Researcher: How does a small helical binder cover a surface where leucines and aromatic rings, which favor burial, lie among amides and charges that need polar partners? The target is the CMP/dCMP-type deaminase domain of Haemophilus influenzae cytidine deaminase.

Target sequence: DHQDDLINQAILAANQSHCPYSNSPHGIAILFKNGDMVTGRYAENAAFNPSLPALQTALNFAYLNDKKLSDIERIVMAEKALKLSHKTMAETLLSTLTSVELEYYSL

Starting 88-residue minibinder: SILIAAAIQSAQAAINAEGMSKKEKRKAVKNHEKEGIKLLKAELAEEIKATAGNDKKKIKYKAKKAKKIVKERKKGYKVALKIIDAQN

Co-folded model of the target and the binder:
Amino acid sequence: DHQDDLINQAILAANQSHCPYSNSPHGIAILFKNGDMVTGRYAENAAFNPSLPALQTALNFAYLNDKKLSDIERIVMAEKALKLSHKTMAETLLSTLTSVELEYYSL
Amino acid sequence: SILIAAAIQSAQAAINAEGMSKKEKRKAVKNHEKEGIKLLKAELAEEIKATAGNDKKKIKYKAKKAKKIVKERKKGYKVALKIIDAQN
Repeated sequence: DHQDDLINQAILAANQSHCPYSNSPHGIAILFKNGDMVTGRYAENAAFNPSLPALQTALNFAYLNDKKLSDIERIVMAEKALKLSHKTMAETLLSTLTSVELEYYSL
Repeated sequence: SILIAAAIQSAQAAINAEGMSKKEKRKAVKNHEKEGIKLLKAELAEEIKATAGNDKKKIKYKAKKAKKIVKERKKGYKVALKIIDAQN
């Protein structure tokens, strides 16, 4: 339980991760300027390469819910990086899309 | 746009295979596409169910957007194959 609602949402998404092979859950929560939020959980399969990173899921969901990149106010990742971390990959992707920086919360 | 982000991730995953031949890289991309599209469709279906409930108009609208997401991701795999084919 955390005082920042967006961090709590990222933690909840991380806890929903399907990562039986890496045991390195992570989640993304995106806050929009109008107060709306979307989240994305990390999901992987046995091959690792077909995994769906939480940031990709959150961005897909943002699109499904009629959000634009310019609507984004904050982005938080919560992650327990046991075998691998998605932090750098997420920061790299975001830097090509928006000036909003990734906020990172280690679990 | 957000749709471009979906395409970029699929291309990056296919390119990062150090030490693989062109043939091996192409096979990896095809595998990644097959399994990745299945996973993506499952995640989108769950989000549509969660946000549209039983509202048939909302379901149809979101399903059209989900098809665009899938289409853009498939384009990303095509780009990855072209990059592999262009390698020395």

Modeller: It has to match that chemistry patch by patch, using three helices. The structures and binding changes described here are computational predictions, not observations. Each trial is compared with the reference, meaning the best design so far, and every replacement is in the binder.

Researcher: What comes of L to Y at position 40 with K to I at position 68?

Modeller: Predicted binding is essentially unchanged. On helix 2, tyrosine packs against target L52 and N60, which leucine only grazed, and hydrogen-bonds to Q56 and N60. On helix 3, isoleucine settles against target Y63. The added contacts bring no evident benefit, so the start remains the reference.

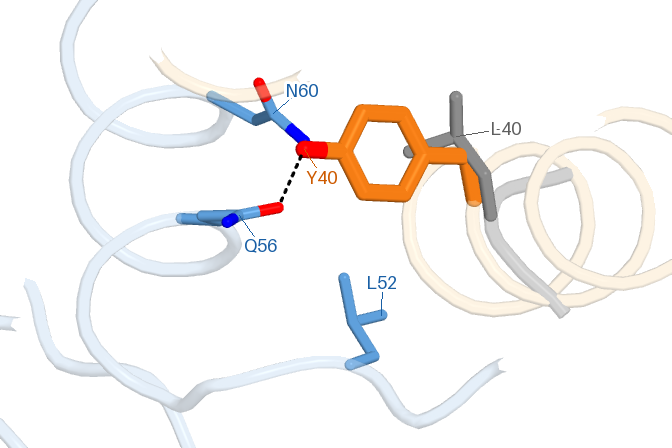
L to Y at position 40, with the old side chain gray, the new one orange, and target L52, Q56 and N60 blue. Only one of the repeated predictions is pictured each time, with dashes for its possible hydrogen bonds; the description keeps to bonds found in a majority of the models.

Researcher: And A to M at position 6 with S to N at position 10?

Modeller: This ranks higher and becomes the reference. On helix 1, alanine hardly reached target Q56, whereas methionine lies against Q56, L59 and L93. Asparagine hydrogen-bonds to target Q56, where serine had no stable partner. Nonpolar burial, amide pairing or both could be responsible.

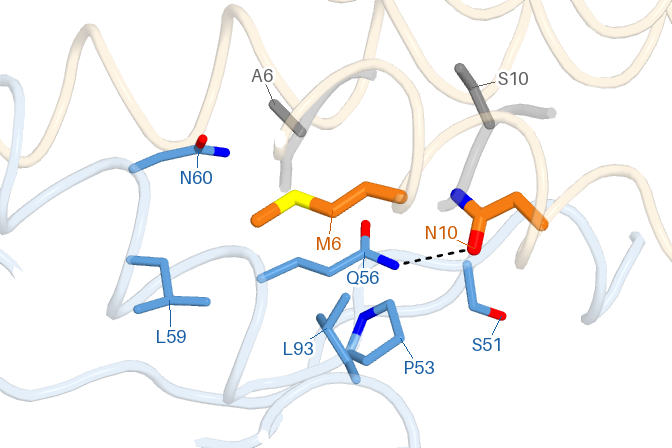
A to M at position 6 and S to N at position 10, the old binder overlaid on the new pose, near target Q56, L59 and L93.

Researcher: M to L at position 6 with Y to K at position 61?

Modeller: The pair underperforms in silico. Leucine keeps target L59 and L93 but loses Q56. On helix 3, lysine trades tyrosine's packing and hydrogen bond with target D66 for a salt bridge. Either loss might matter.

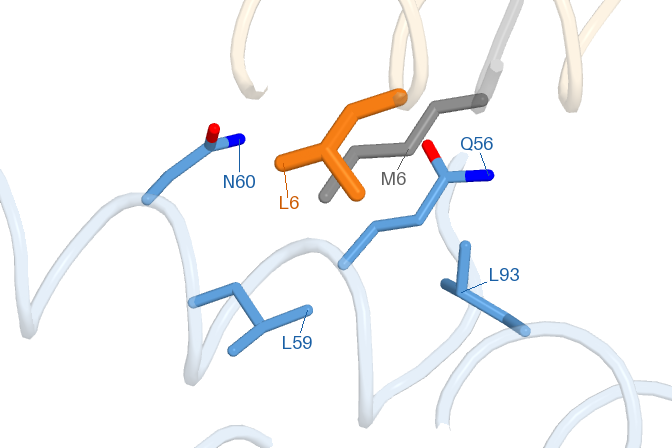
M to L at position 6, beside target Q56, L59 and L93.

Researcher: What about A to L at position 5 with E to S at position 43?

Modeller: Predicted binding is improved, and both are carried forward. Leucine only brushes target L93 and T96. Serine gives up glutamate's packing and its salt bridge to target R41, which pairs with binder E46 instead. That arrangement may suit the arginine better, though neither replacement is isolated.

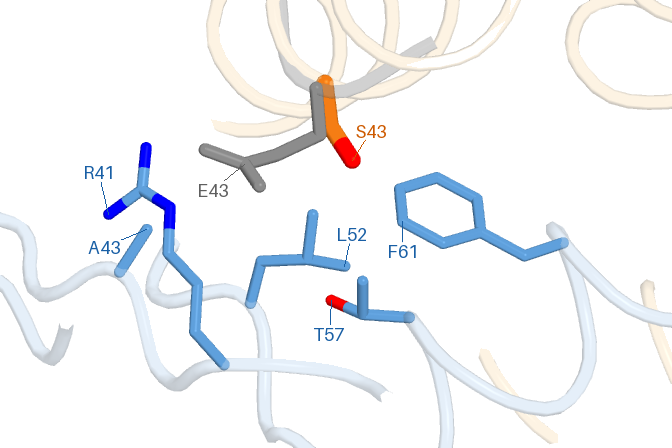
E to S at position 43, near target R41, L52 and F61.

Researcher: A to P at position 13 with G to N at position 36?

Modeller: They rank about level with the reference, which stays. Proline rests against target N49 and asparagine bonds to the target S51 backbone, where the old residues made little contact. Binder N10 loses its bonds to the backbone of both, perhaps cancelling any gain.

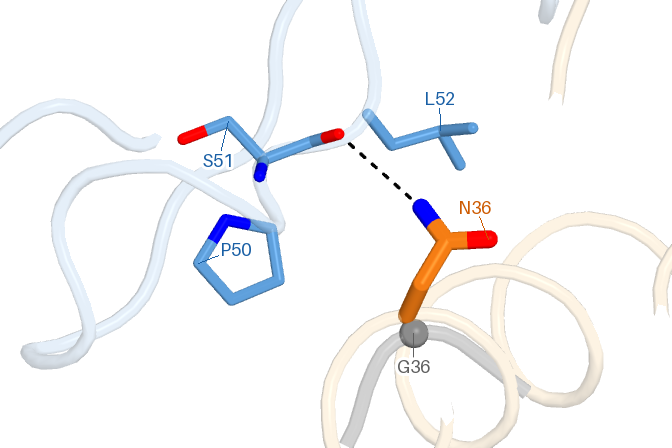
G to N at position 36, beside target P50, S51 and L52.

Researcher: I to L at position 2 with Y to R at position 61?

Modeller: The design is comparable by the score and is not kept. Leucine preserves isoleucine's contacts with target L59 and L97 and adds L93, a conservative exchange on a nonpolar patch. Arginine replaces tyrosine's hold on target D66 with a salt bridge.

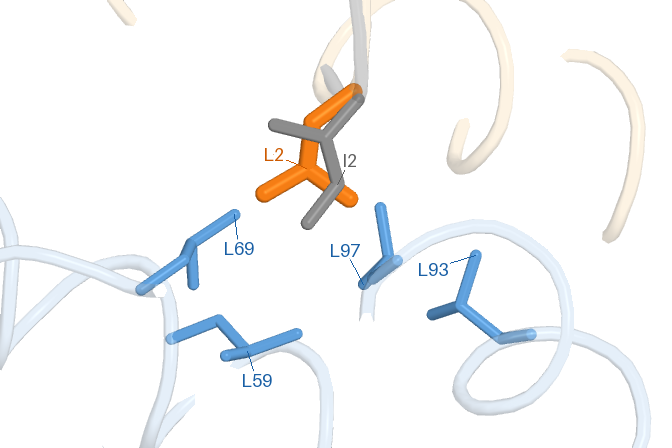
I to L at position 2, among target L59, L93 and L97.

Researcher: How does E to M at position 47 fare with A to S at position 52?

Modeller: It ranks lower. Methionine keeps target F61 and L64 and adds T57 and N60, but loses glutamate's hydrogen bond to N65. Binder position 52 has no lasting target contact either way, although serine generally suits a helix less than alanine does.

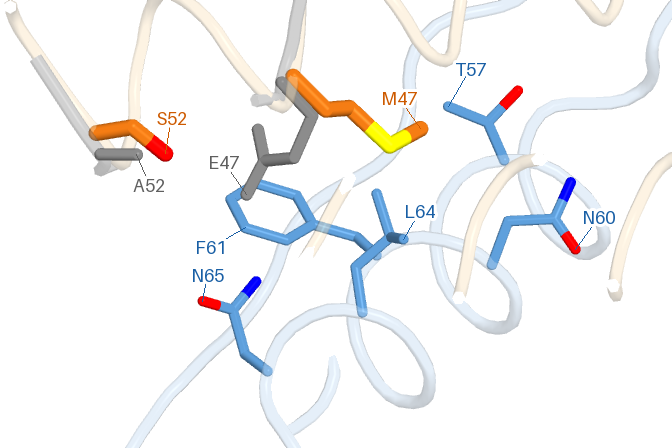
E to M at position 47 and A to S at position 52, with target F61, L64 and N65.

Researcher: Q to Y at position 9 with H to Q at position 32?

Modeller: Predicted binding hardly moves, so the reference stands. Tyrosine retains glutamine's contacts with target M89 and reaches T92. The new glutamine covers target N49 and P50 as histidine did, adding a bond to the N49 backbone, while binder N10 loses its bonds to that loop.

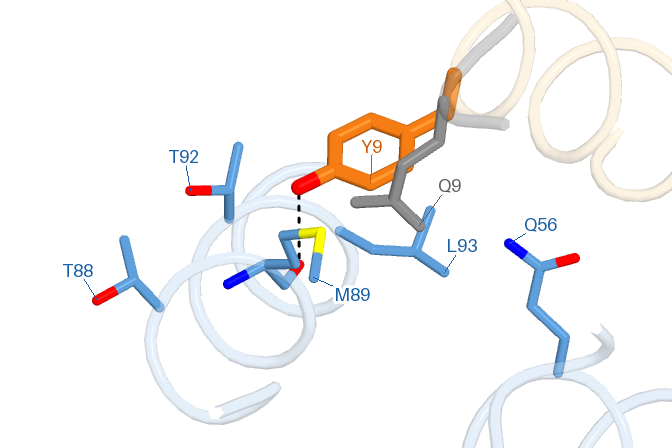
Q to Y at position 9, near target M89 and T92.

Researcher: Suppose A to P at position 13 accompanies E to M at position 47.

Modeller: That roughly ties in silico and is set aside. Proline meets target N49, and methionine again exchanges the bond to target N65 for wider packing. Proline may offset a cost of methionine, or the earlier decline may have come from binder S52.

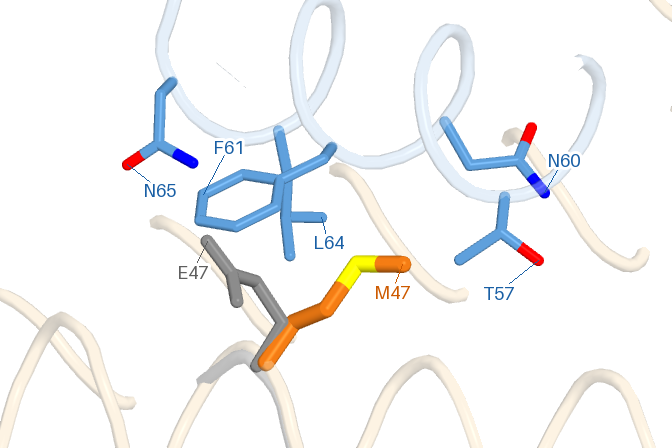
E to M at position 47, beside target T57, N60, F61, L64 and N65.

Researcher: And A to P at position 13 with E to Q at position 35?

Modeller: This is slightly superior by the score and becomes the reference. Proline again sits against target N49. Glutamine keeps glutamate's contact with target P50 and hydrogen-bonds to N45, plausibly because its amide can donate as well as accept. The small gain belongs to the pair.

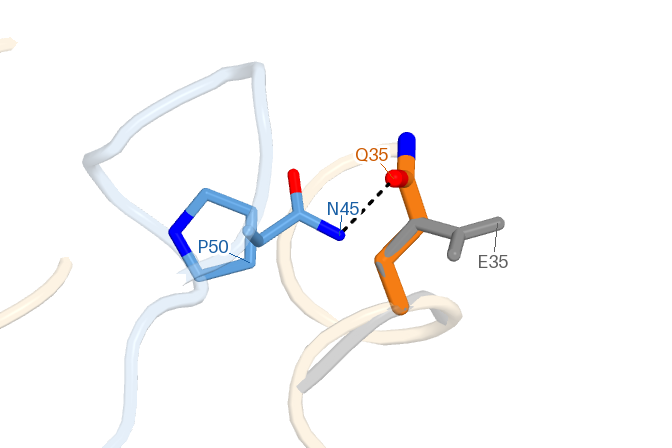
E to Q at position 35, with target N45 and P50.

Researcher: H to L at position 32 with K to I at position 68?

Modeller: The ranking is much the same, and neither is kept. Leucine covers target N49 and P50 like histidine, suggesting the ring is dispensable. Isoleucine here only skims target Y63, as lysine did.

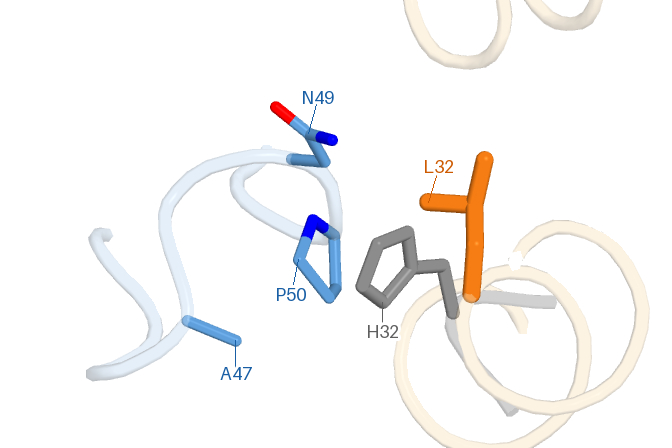
H to L at position 32, near target A47, N49 and P50.

Researcher: G to I at position 36 with Y to R at position 61?

Modeller: Predicted binding is reduced. Isoleucine presses against target P50 and S51, while binder N10 and P13 lose contacts with target N49, so bulk in place of glycine may disturb the fit along this loop. Arginine also scarcely reaches target D66, which tyrosine held.

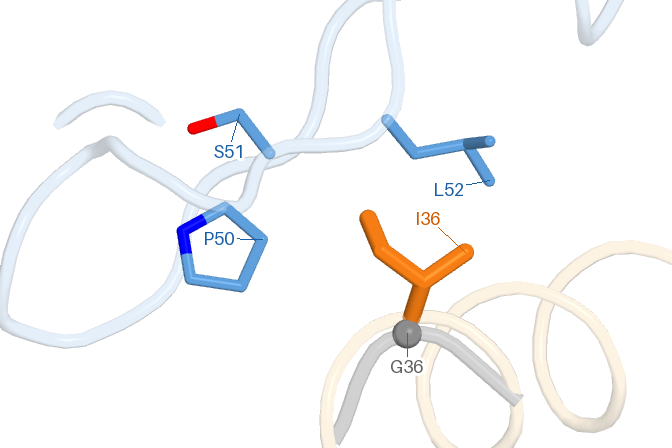
G to I at position 36, beside target P50, S51 and L52.

Researcher: What of T to S at position 51 with R to Y at position 73?

Modeller: That design is inferior by the score. Serine gains a hydrogen bond to target N65, and tyrosine, on helix 3, bonds to target N60 as well as arginine's partner Q56. Those contacts do not explain the decline, but binder I2 and M6 both lose target L59, which might.

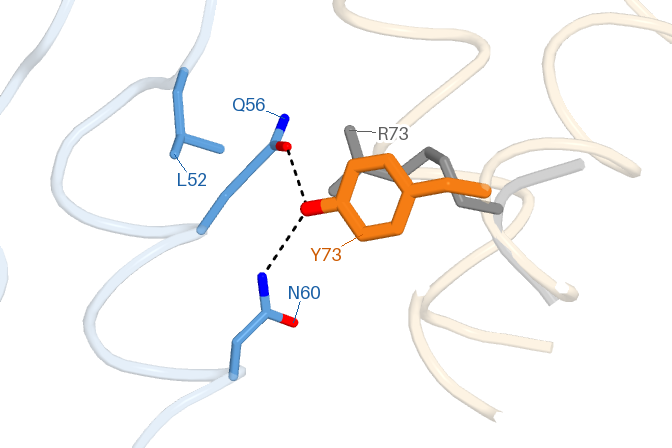
R to Y at position 73, near target Q56 and N60.

Researcher: M to S at position 6 with S to V at position 43?

Modeller: It ranks far lower. Valine adds packing against target L52 and F61. The new serine contacts target Q56 but lacks methionine's reach to L59, and binder N10 and R73 lose their bonds to target Q56. Methionine may help hold that cluster together.

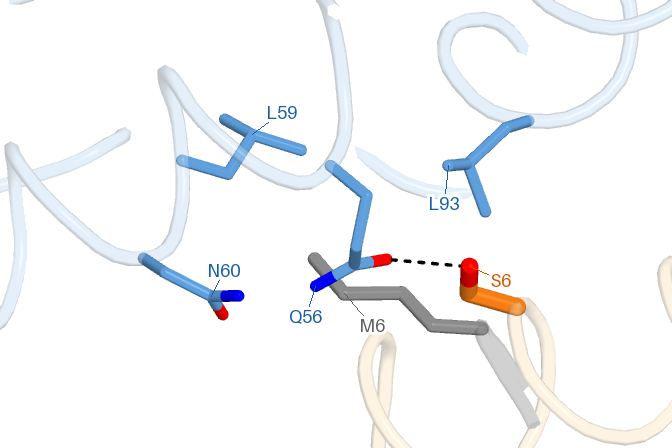
M to S at position 6, beside target Q56 and L59.

Researcher: I to P at position 2 with R to F at position 73?

Modeller: Predicted binding is greatly reduced. Phenylalanine cannot supply arginine's hydrogen bond to target Q56 and finds no stable contact. Proline touches target L93 and L97 but leaves L59, as does binder M6. Disruption around target Q56 and L59 is a plausible cause.

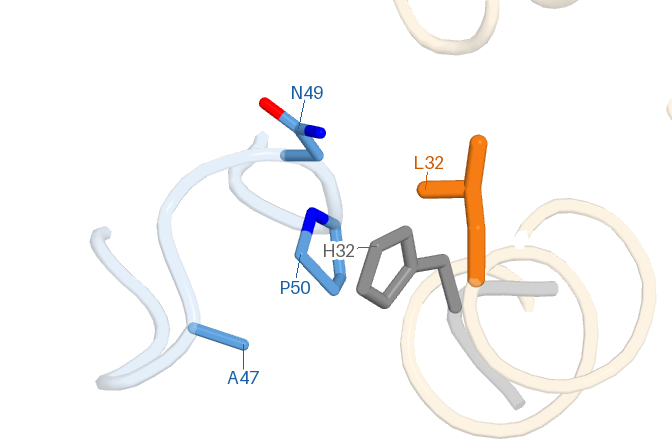
H to L at position 32, with target A47, N49 and P50.

Researcher: Taking the trials in their proper order, H to L at position 32 with T to N at position 51 precedes that pair. How do they compare against the same reference?

Modeller: The leucine and asparagine design ranks about level and is not kept. Leucine preserves histidine's contacts with target N49 and P50, and asparagine, like threonine, only grazes target N65. The large drop belongs to the proline and phenylalanine design alone.

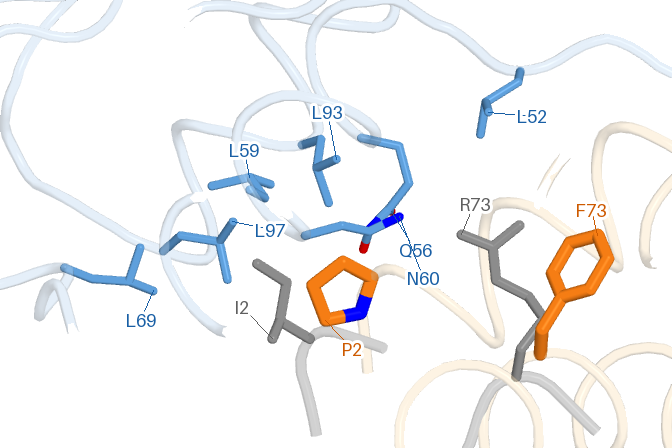
I to P at position 2 and R to F at position 73, with target Q56, L59, L93 and L97.

Researcher: And I to P at position 2 with S to V at position 43?

Modeller: Predicted binding is about unchanged, and the reference stays. Proline contacts target L69 and L97, and valine covers L52 and F61 more closely than serine. Tolerance of this pair suggests, without proving, that the large drops stem mainly from losing binder M6 and R73.

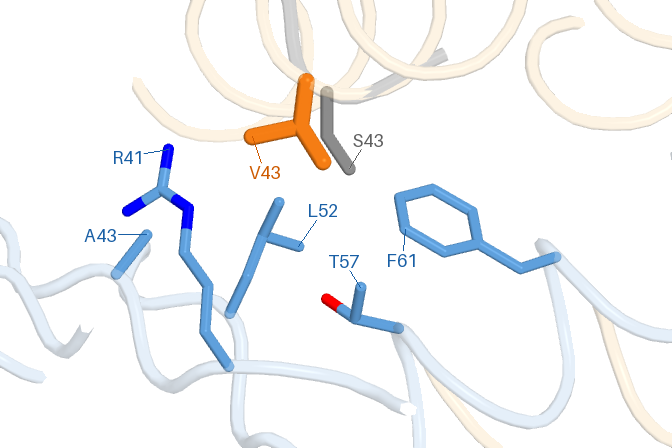
S to V at position 43, near target L52 and F61.

Researcher: Which design is best overall?

Modeller: The one carrying L5, M6, N10, P13, Q35 and S43. It ranks far higher than the start, and its interface is predicted with confidence.

Final sequence: SILILMAIQNAQPAINAEGMSKKEKRKAVKNHEKQGIKLLKASLAEEIKATAGNDKKKIKYKAKKAKKIVKERKKGYKVALKIIDAQN

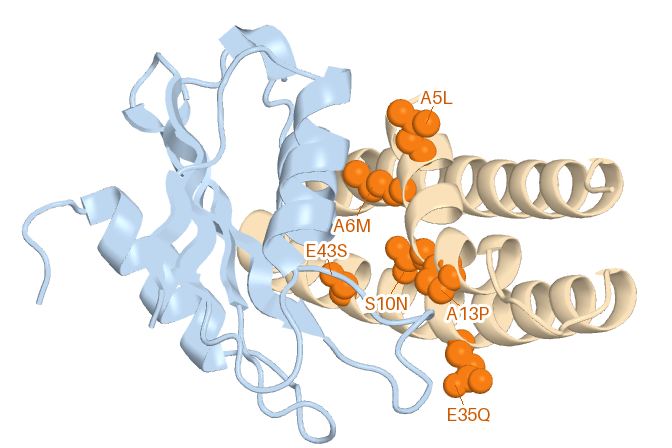
The final complex, target pale blue and binder pale orange, with side chains that differ from the start as orange spheres.

Researcher: What does this target want from a binder?

Modeller: The predictions favor surrounding target Q56 with a long, flexible nonpolar side chain, binder M6, and hydrogen-bonding partners, binder N10 and R73. Binder position 2 accepts several nonpolar shapes against the target's leucines. Binder P13 and Q35 suit the target loop from N45 to S51, while binder E46 pairs with target R41. Binder E47, Y61, K62 and K65 combine packing and polar bonds along target F61 to D66.

With the caution that replacements came in pairs, the predictions argue against shortening binder position 6, putting an aromatic ring at 73, or placing branched bulk at 36. They give little reason to add contacts for their own sake.